Biochemist: This site on nuclear transport factor 2 from Neocallimastigaceae mixes greasy side chains with amides and charges. How does a 90-residue helical minibinder cover the former while satisfying the latter?

The target is: MEQSSIYSNVINNGATAFVEQYYKIYDTNRGYIDGFYKENSAILWNGNPFSGITKYKEFTQKLPVSTHKVETFDCQQVIGSEKSIMVNVNGEVSYSDHSTKQFHQNFILMPDMEKQGNYYVAHDCFRFV

The starting binder is: SRGRRGGDDDEDDDEAMYDFLQAAQYLIAVYGETGDAEAAVRAYQRRARDSLEKLRDNPELHAIVKEALDSQKDALDELLEEERRRRRRQ

In silico complex, binder last:
Amino acid sequence: MEQSSIYSNVINNGATAFVEQYYKIYDTNRGYIDGFYKENSAILWNGNPFSGITKYKEFTQKLPVSTHKVETFDCQQVIGSEKSIMVNVNGEVSYSDHSTKQFHQNFILMPDMEKQGNYYVAHDCFRFV
Amino acid sequence: SRGRRGGDDDEDDDEAMYDFLQAAQYLIAVYGETGDAEAAVRAYQRRARDSLEKLRDNPELHAIVKEALDSQKDALDELLEEERRRRRRQ
């Protein structure tokens, strides 16, 4: 399956771009974080559910300024879901109050049926570990 | 949601940033549509450069987009080179 090898390389580079942009925006221009999501996105933050990005954005703006250091990530296509991509991130987050925590974050990127060729974060699960 | 921060220039800057953030995810979608890694990379880079041009009078946002493009250059160049090597063997 030669196409699957090339497809995996493109997905890996797209996921790399996404991961780098997500944490850069989160850490330095968090007001734009909603650009990655849609209102129907499902978000779970340390066990706290948020239905859609409006409430989650408001919540994140109350958290201290952060610096995420991505240690590893993996991505793969989701079986049984049309072109959906799962991205798993492990790393360390430091806050301006000098606390540092290990984290895991899982994203599922799905095609945006309203904007042909675009993806969005449909599922986001973040946890301190 | 997005609050107003001033005049029309701020709204244009916001739109350019949102376009750029969506371009970061566009690479996967374009390859899935075309099966062409080079076309996917070029489409992403074009959208990011369009955002850079629109942000030329906003140095903070411009720097964010430029840094992102610069940081991805080696990985994208490597992907394109692998594709060219694969095509030569056929």
């Amino acid at each position: 399956m030669e196409q699957s090898s090339i497809y995996s390389n493109v997905i890996n580079n797209g996921a790399t771009a996404f991961v780098e942009q997500y944490y850069k925006i989160y850490d330095t221009n968090r007001g734009y974080i909603d650009g990655f999501y849609k209102e129907n996105s499902a978000i779970l933050w340390n066990g706290n559910p948020f239905s859609g990005i409006t409430k989650y954005k408001e919540f994140t703006q109350k958290l201290p300024v952060s610096t995420h250091k991505v240690e590893t990530f993996d991505c793969q296509q989701v079986i049984g879901s049309e072109k959906s991509i799962m991205v798993n991130v492990n790393g360390e987050v430091s806050y301006s109050d000098h606390s540092t925590k290990q984290f895991h974050q899982n994203f599922i990127l799905m095609p945006d049926m309203e904007k042909q060729g675009n993806y969005y974060v449909a599922h986001d699960c973040f946890r301190f570990v | 949601s997005r609050g107003r921060r001033g005049g029309d220039d701020d709204e244009d800057d916001d739109e350019a940033m949102y376009d750029f953030l969506q371009a970061a995810q566009y690479l996967i979608a374009v390859y899935g549509e075309t099966g062409d890694a080079e076309a996917a990379v070029r489409a992403y880079q074009r959208r990011a450069r369009d955002s850079l041009e629109k942000l030329r009078d906003n140095p903070e946002l411009h720097a964010i987009v430029k840094e992102a493009l610069d940081s991805q250059k080696d990985a994208l160049d490597e992907l394109l080179e692998e594709e060219r090597r694969r095509r030569r063997r056929q």

Structural biologist: We can follow its mutations round by round, each against the best design so far. Every structure and binding outcome here is computed rather than measured.

Biochemist: What do F20L and R86H do?

Structural biologist: They are predicted to be harmful. His86 reaches target Glu2 and Ile6, but the smaller Leu20 only grazes target Gln21, where the phenyl ring rested.

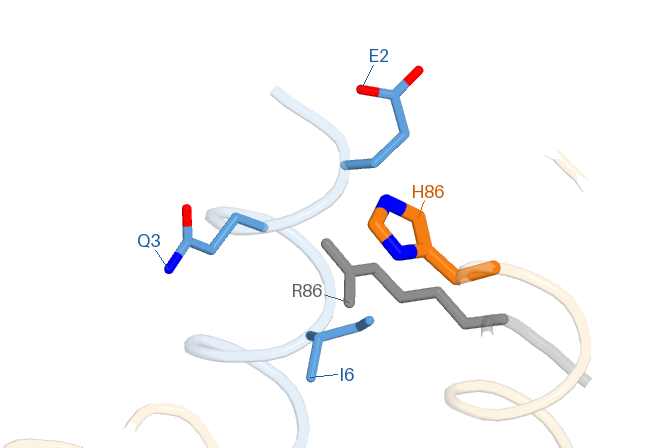
R86H near target Glu2, Gln3 and Ile6, with the old side chain gray, the new orange and target residues blue. The close-ups each come from a single predicted structure, whose polar contacts are dashed; some don't hold up in repeat predictions, and the text doesn't count them.

Biochemist: And Q25A with L76I?

Structural biologist: A predicted loss. Alanine gives up glutamine's packing against target Phe18 and its hydrogen bond to the target's Tyr120 backbone. That seems the likelier cause, since binder Leu76 made little contact.

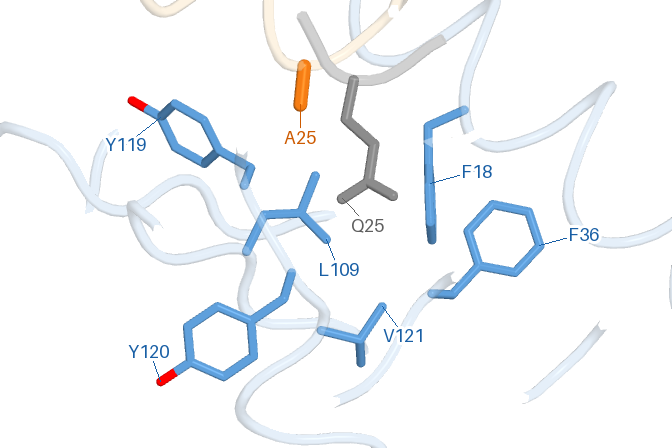
Q25A near target Phe18, Tyr119 and Tyr120.

Biochemist: What about Y26H and G32L?

Structural biologist: They are expected to enhance affinity greatly, and both carry forward. Where glycine offered no side chain, Leu32 meets target Tyr7, Ile11 and Lys83, plausibly burying nonpolar surface. His26 adds a hydrogen bond to the target's Gly117 backbone. Either could drive the gain.

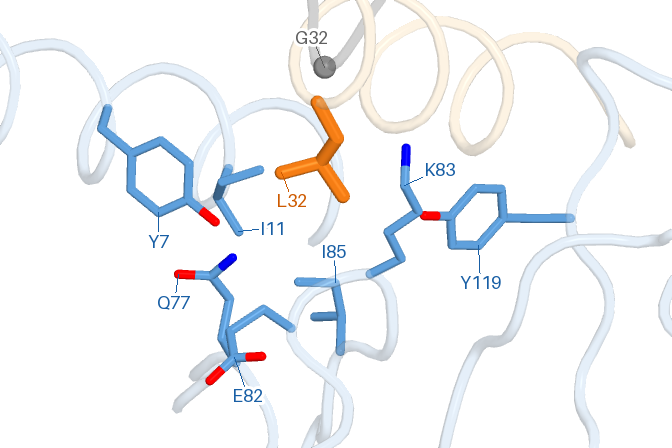
G32L near target Tyr7, Ile11 and Lys83.

Biochemist: How do Y31W, Q72G and R86M fare?

Structural biologist: They are expected to hurt badly. Trp31 gains target Ile11, but binder Leu32 loses it. Gly72 forfeits packing on target Ala17 and a hydrogen bond to Glu20, and may loosen its helix. Met86 finds no lasting partner.

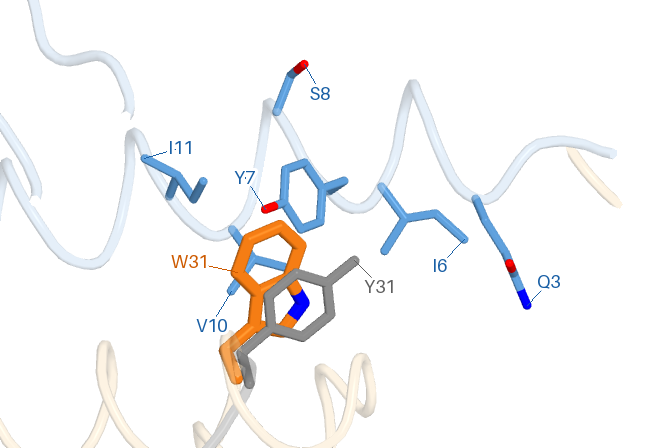
Y31W near target Tyr7, Val10 and Ile11.

Biochemist: And S71R with R86Y?

Structural biologist: A predicted gain, giving a new best design so far. Arg71 turns serine's hydrogen bond with target Glu20 into a salt bridge. Tyr86 lies against the target's first three residues and Ile6, a patch arginine only brushed.

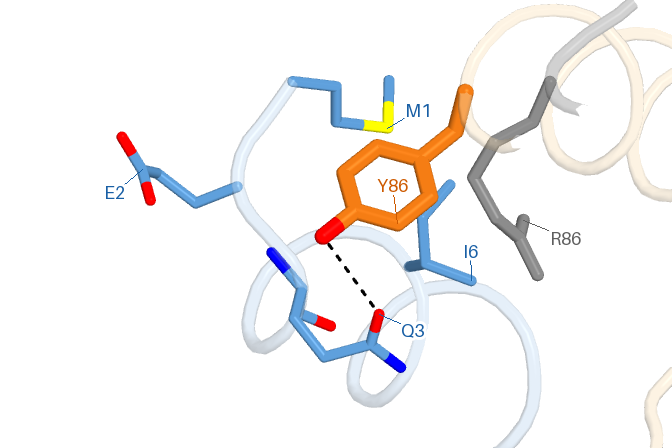
R86Y near target Met1, Glu2, Gln3 and Ile6.

Biochemist: What comes of F20H and I64E?

Structural biologist: A large predicted loss. His20 trades packing on target Gln21 for a hydrogen bond, while Glu64 loses isoleucine's packing on target Lys24. These polar groups may not repay the cost of shedding water.

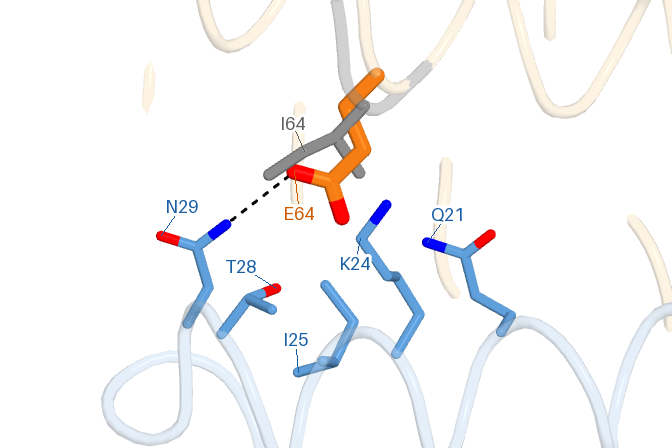
I64E near target Lys24, Ile25 and Asn29.

Biochemist: And L32H with R71K?

Structural biologist: They are expected to reduce affinity. His32 hydrogen-bonds to target Tyr7 and Tyr119 but abandons Ile11. Lys71 keeps the charge yet loses the bridge to target Glu20, suggesting that arginine's reach matters.

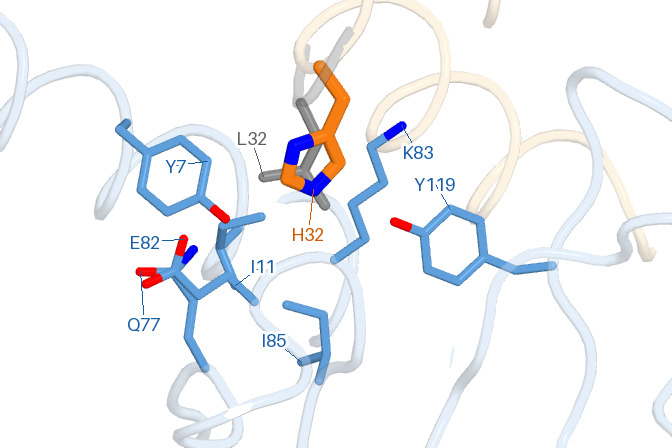
L32H near target Tyr7, Ile11 and Tyr119.

Biochemist: What about M17F and Y86R?

Structural biologist: They are predicted to be harmless, but aren't kept. Phe17 adds target Ile25, while Arg86 retains only target Ile6. The effects may cancel, or both may be small.

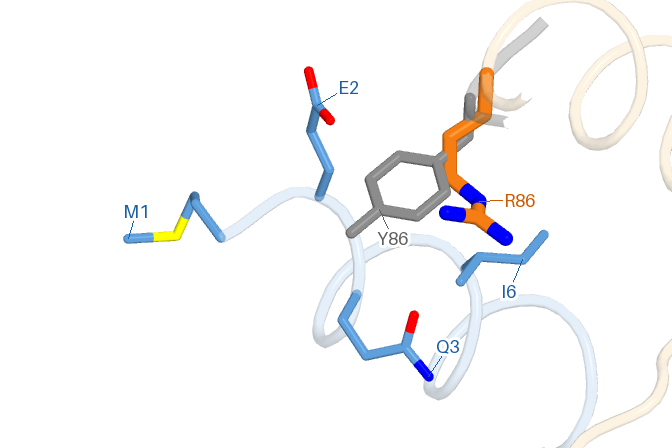
Y86R near target Met1, Glu2, Gln3 and Ile6.

Biochemist: How about Y18L with Q22W?

Structural biologist: That pair is predicted to be very harmful. Leu18 loses tyrosine's contact with target Tyr32 and hydrogen bond to Asp34. Trp22 reaches target Phe18 and Phe36, but binder Ala24 and Gln25 come off Phe18, as though the bulky ring displaces its neighbours.

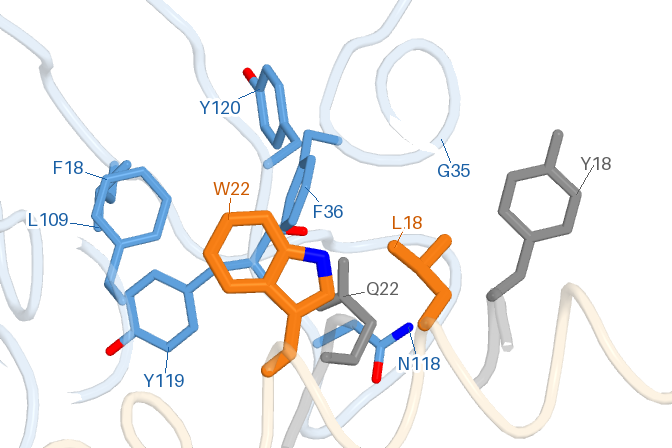
Q22W and Y18L near target Phe18, Gly35 and Phe36.

Biochemist: And A24G, Q72R and E82A?

Structural biologist: Together they are predicted to be helpful, and all three carry forward. Arg72 replaces a hydrogen bond to target Glu20 with a salt bridge and adds packing on Thr16. That may outweigh Gly24 losing its packing on target Ala17 and Phe18, and Ala82 losing a hydrogen bond to target Asn9.

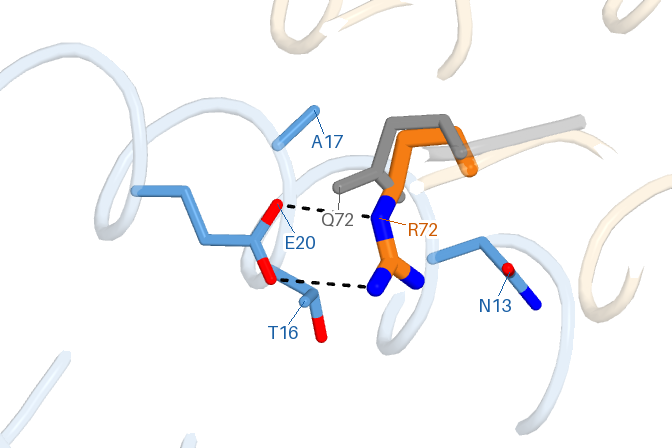
Q72R near target Thr16, Ala17 and Glu20.

Biochemist: What do E67R and A75V bring?

Structural biologist: Predicted affinity is essentially unchanged, and neither is kept. Reversing the charge removes a salt bridge to target Lys24, while Val75, like alanine, only skims target Asn13. That bridge may be dispensable.

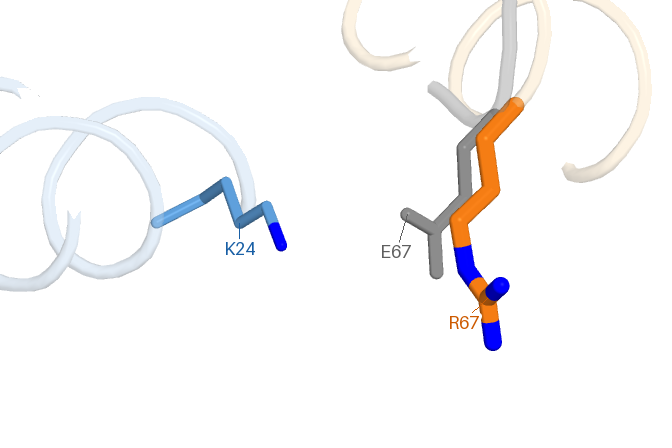
E67R near target Lys24.

Biochemist: And F20Y, Q25F and A37L?

Structural biologist: They are expected to hurt. Phe25 adds target Phe36 and Leu109, Tyr20 keeps target Gln21, and Leu37 stays peripheral. Those contacts don't explain it, though binder Leu32 and Arg47 lose their respective links to target Ile11 and Asn118.

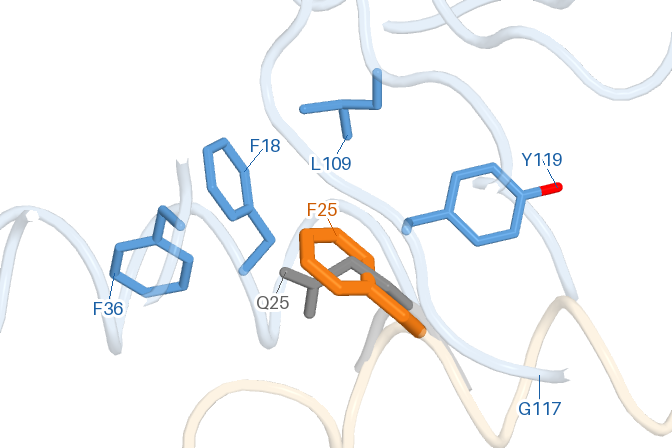
Q25F near target Phe18, Phe36 and Leu109.

Biochemist: What about D14M with A68K?

Structural biologist: A predicted loss. Met14 still touches target Tyr32 but lacks aspartate's hydrogen bond, and binder Tyr18 lets go of target Tyr32 and Asp34. Lys68 settles against target Lys24, where like charges may repel.

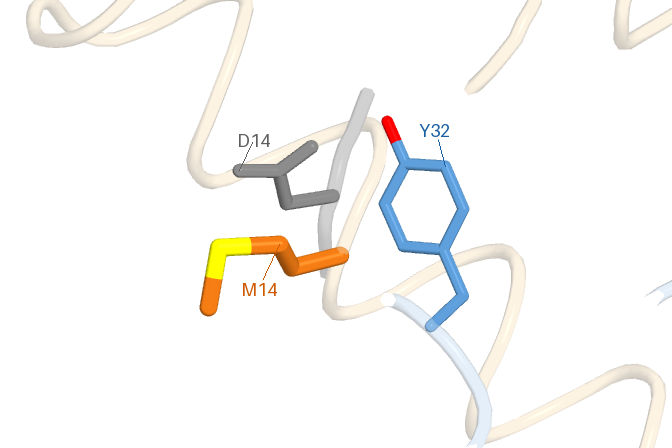
D14M near target Tyr32.

Biochemist: How do F20E, Q22F and I28L fare?

Structural biologist: They are expected to reduce affinity sharply. Glu20 nearly loses target Gln21, and Phe22 drops the hydrogen bond to the target's Tyr119 backbone. Leu28 keeps target Ile11 and Gly14 but loses Ile85 and Tyr119, so branching may matter even at equal size.

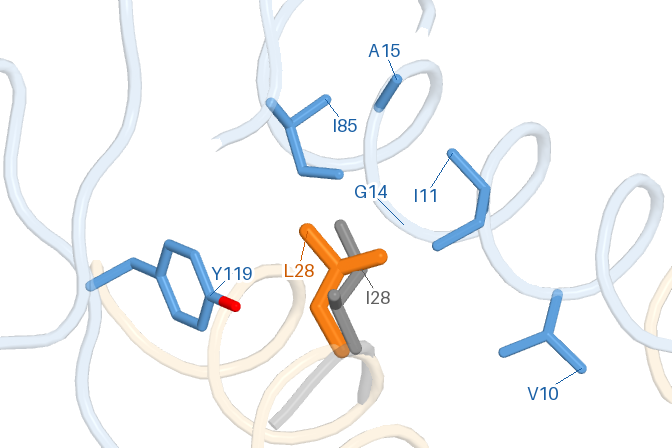
I28L near target Ile11, Gly14, Ile85 and Tyr119.

Biochemist: And L21A with L27F?

Structural biologist: This round is predicted to be harmful. Ala21 keeps target Phe36 but no longer reaches Ile25. Phe27 spreads onto target Asn13 and Gly14, while binder Ile28 loses target Ile11 and Ile85. Poorer hydrophobic packing is a plausible cause.

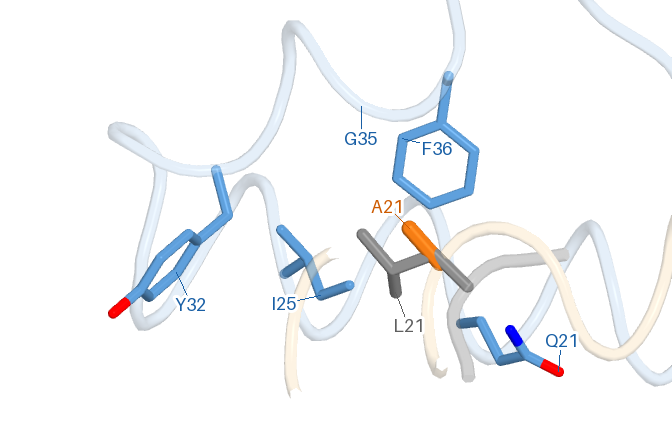
L21A near target Ile25 and Phe36.

Biochemist: What comes of F20Y, I28N and L61T?

Structural biologist: They are expected to hurt. Asn28 hydrogen-bonds to the target's Ile11 backbone but loses Tyr119, and an amide probably suits those greasy surroundings poorly. Thr61 gives up target Tyr32, while Tyr20 stays against target Gln21.

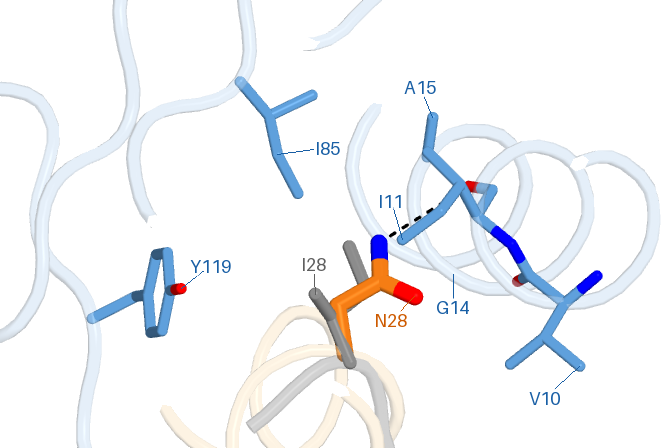
I28N near target Ile11, Ile85 and Tyr119.

Biochemist: And G24T, L61F and E83D?

Structural biologist: A predicted loss. Thr24 gains target Gln21, Phe61 keeps target Tyr32, and the shorter Asp83 slips from target Ile6. Binder Ile28 also loses target Ile85, perhaps because added bulk shifts its helix.

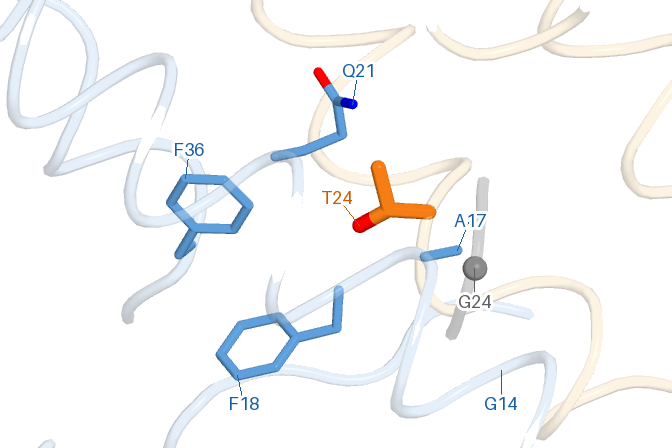
G24T near target Gly14, Ala17 and Gln21.

Biochemist: What about M17Q, R72I and E83Y?

Structural biologist: They are predicted to be very harmful. Ile72 touches target Asn13 but surrenders Thr16, Ala17 and the Glu20 salt bridge. Gln17 and Tyr83 keep their partners, though binder Asp14 loses target Tyr32, so the damage may be shared.

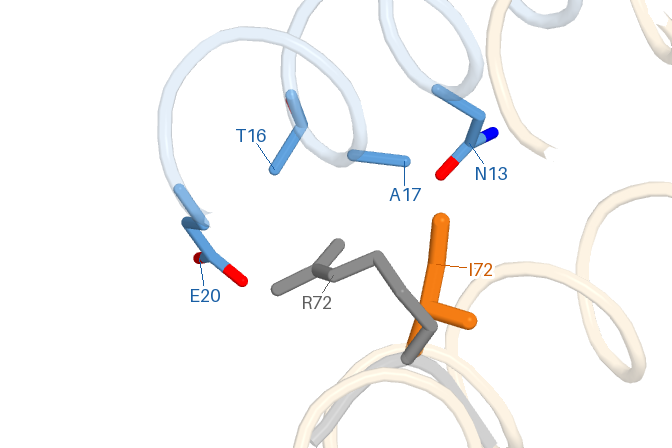
R72I near target Asn13, Thr16, Ala17 and Glu20.

Biochemist: Which design is best overall?

Structural biologist: The one combining A24G, Y26H, G32L, S71R, Q72R, E82A and R86Y, a large predicted gain over the start, with a confidently modelled interface.

Its sequence is: SRGRRGGDDDEDDDEAMYDFLQAGQHLIAVYLETGDAEAAVRAYQRRARDSLEKLRDNPELHAIVKEALDRRKDALDELLEAERRYRRRQ

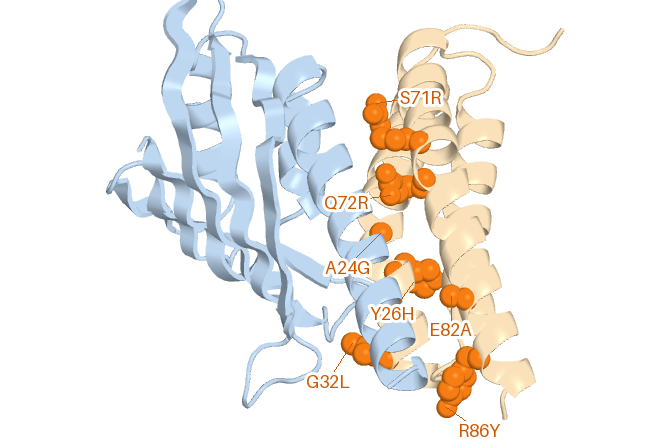
The final complex, with the target pale blue, the binder pale orange and side chains differing from the start as orange spheres.

Biochemist: So what does this target want from a binder?

Structural biologist: The mutations come in groups, so individual preferences are inferences. On the binder's first helix, the predictions favor aliphatic side chains: Leu21 against target Ile25 and Phe36, and Ile28 and Leu32 around target Ile11. They also favor Phe20 on target Gln21, and Gln25 on target Phe18 and Tyr119.

Hydrogen bonds flank that packing, from binder Asp14 and Tyr18 to target Tyr32 and Asp34, and from binder Gln22 and His26 to the target's backbone. On the third helix, arginines at 71 and 72 are favored beside target Glu20, with Arg72 making the salt bridge.

The predictions argue against shrinking the nonpolar anchors or making them polar, putting aromatic rings at binder positions 22 or 25, and giving up the pairing with target Glu20. Extra contacts tend not to help when they cost a neighbour its own.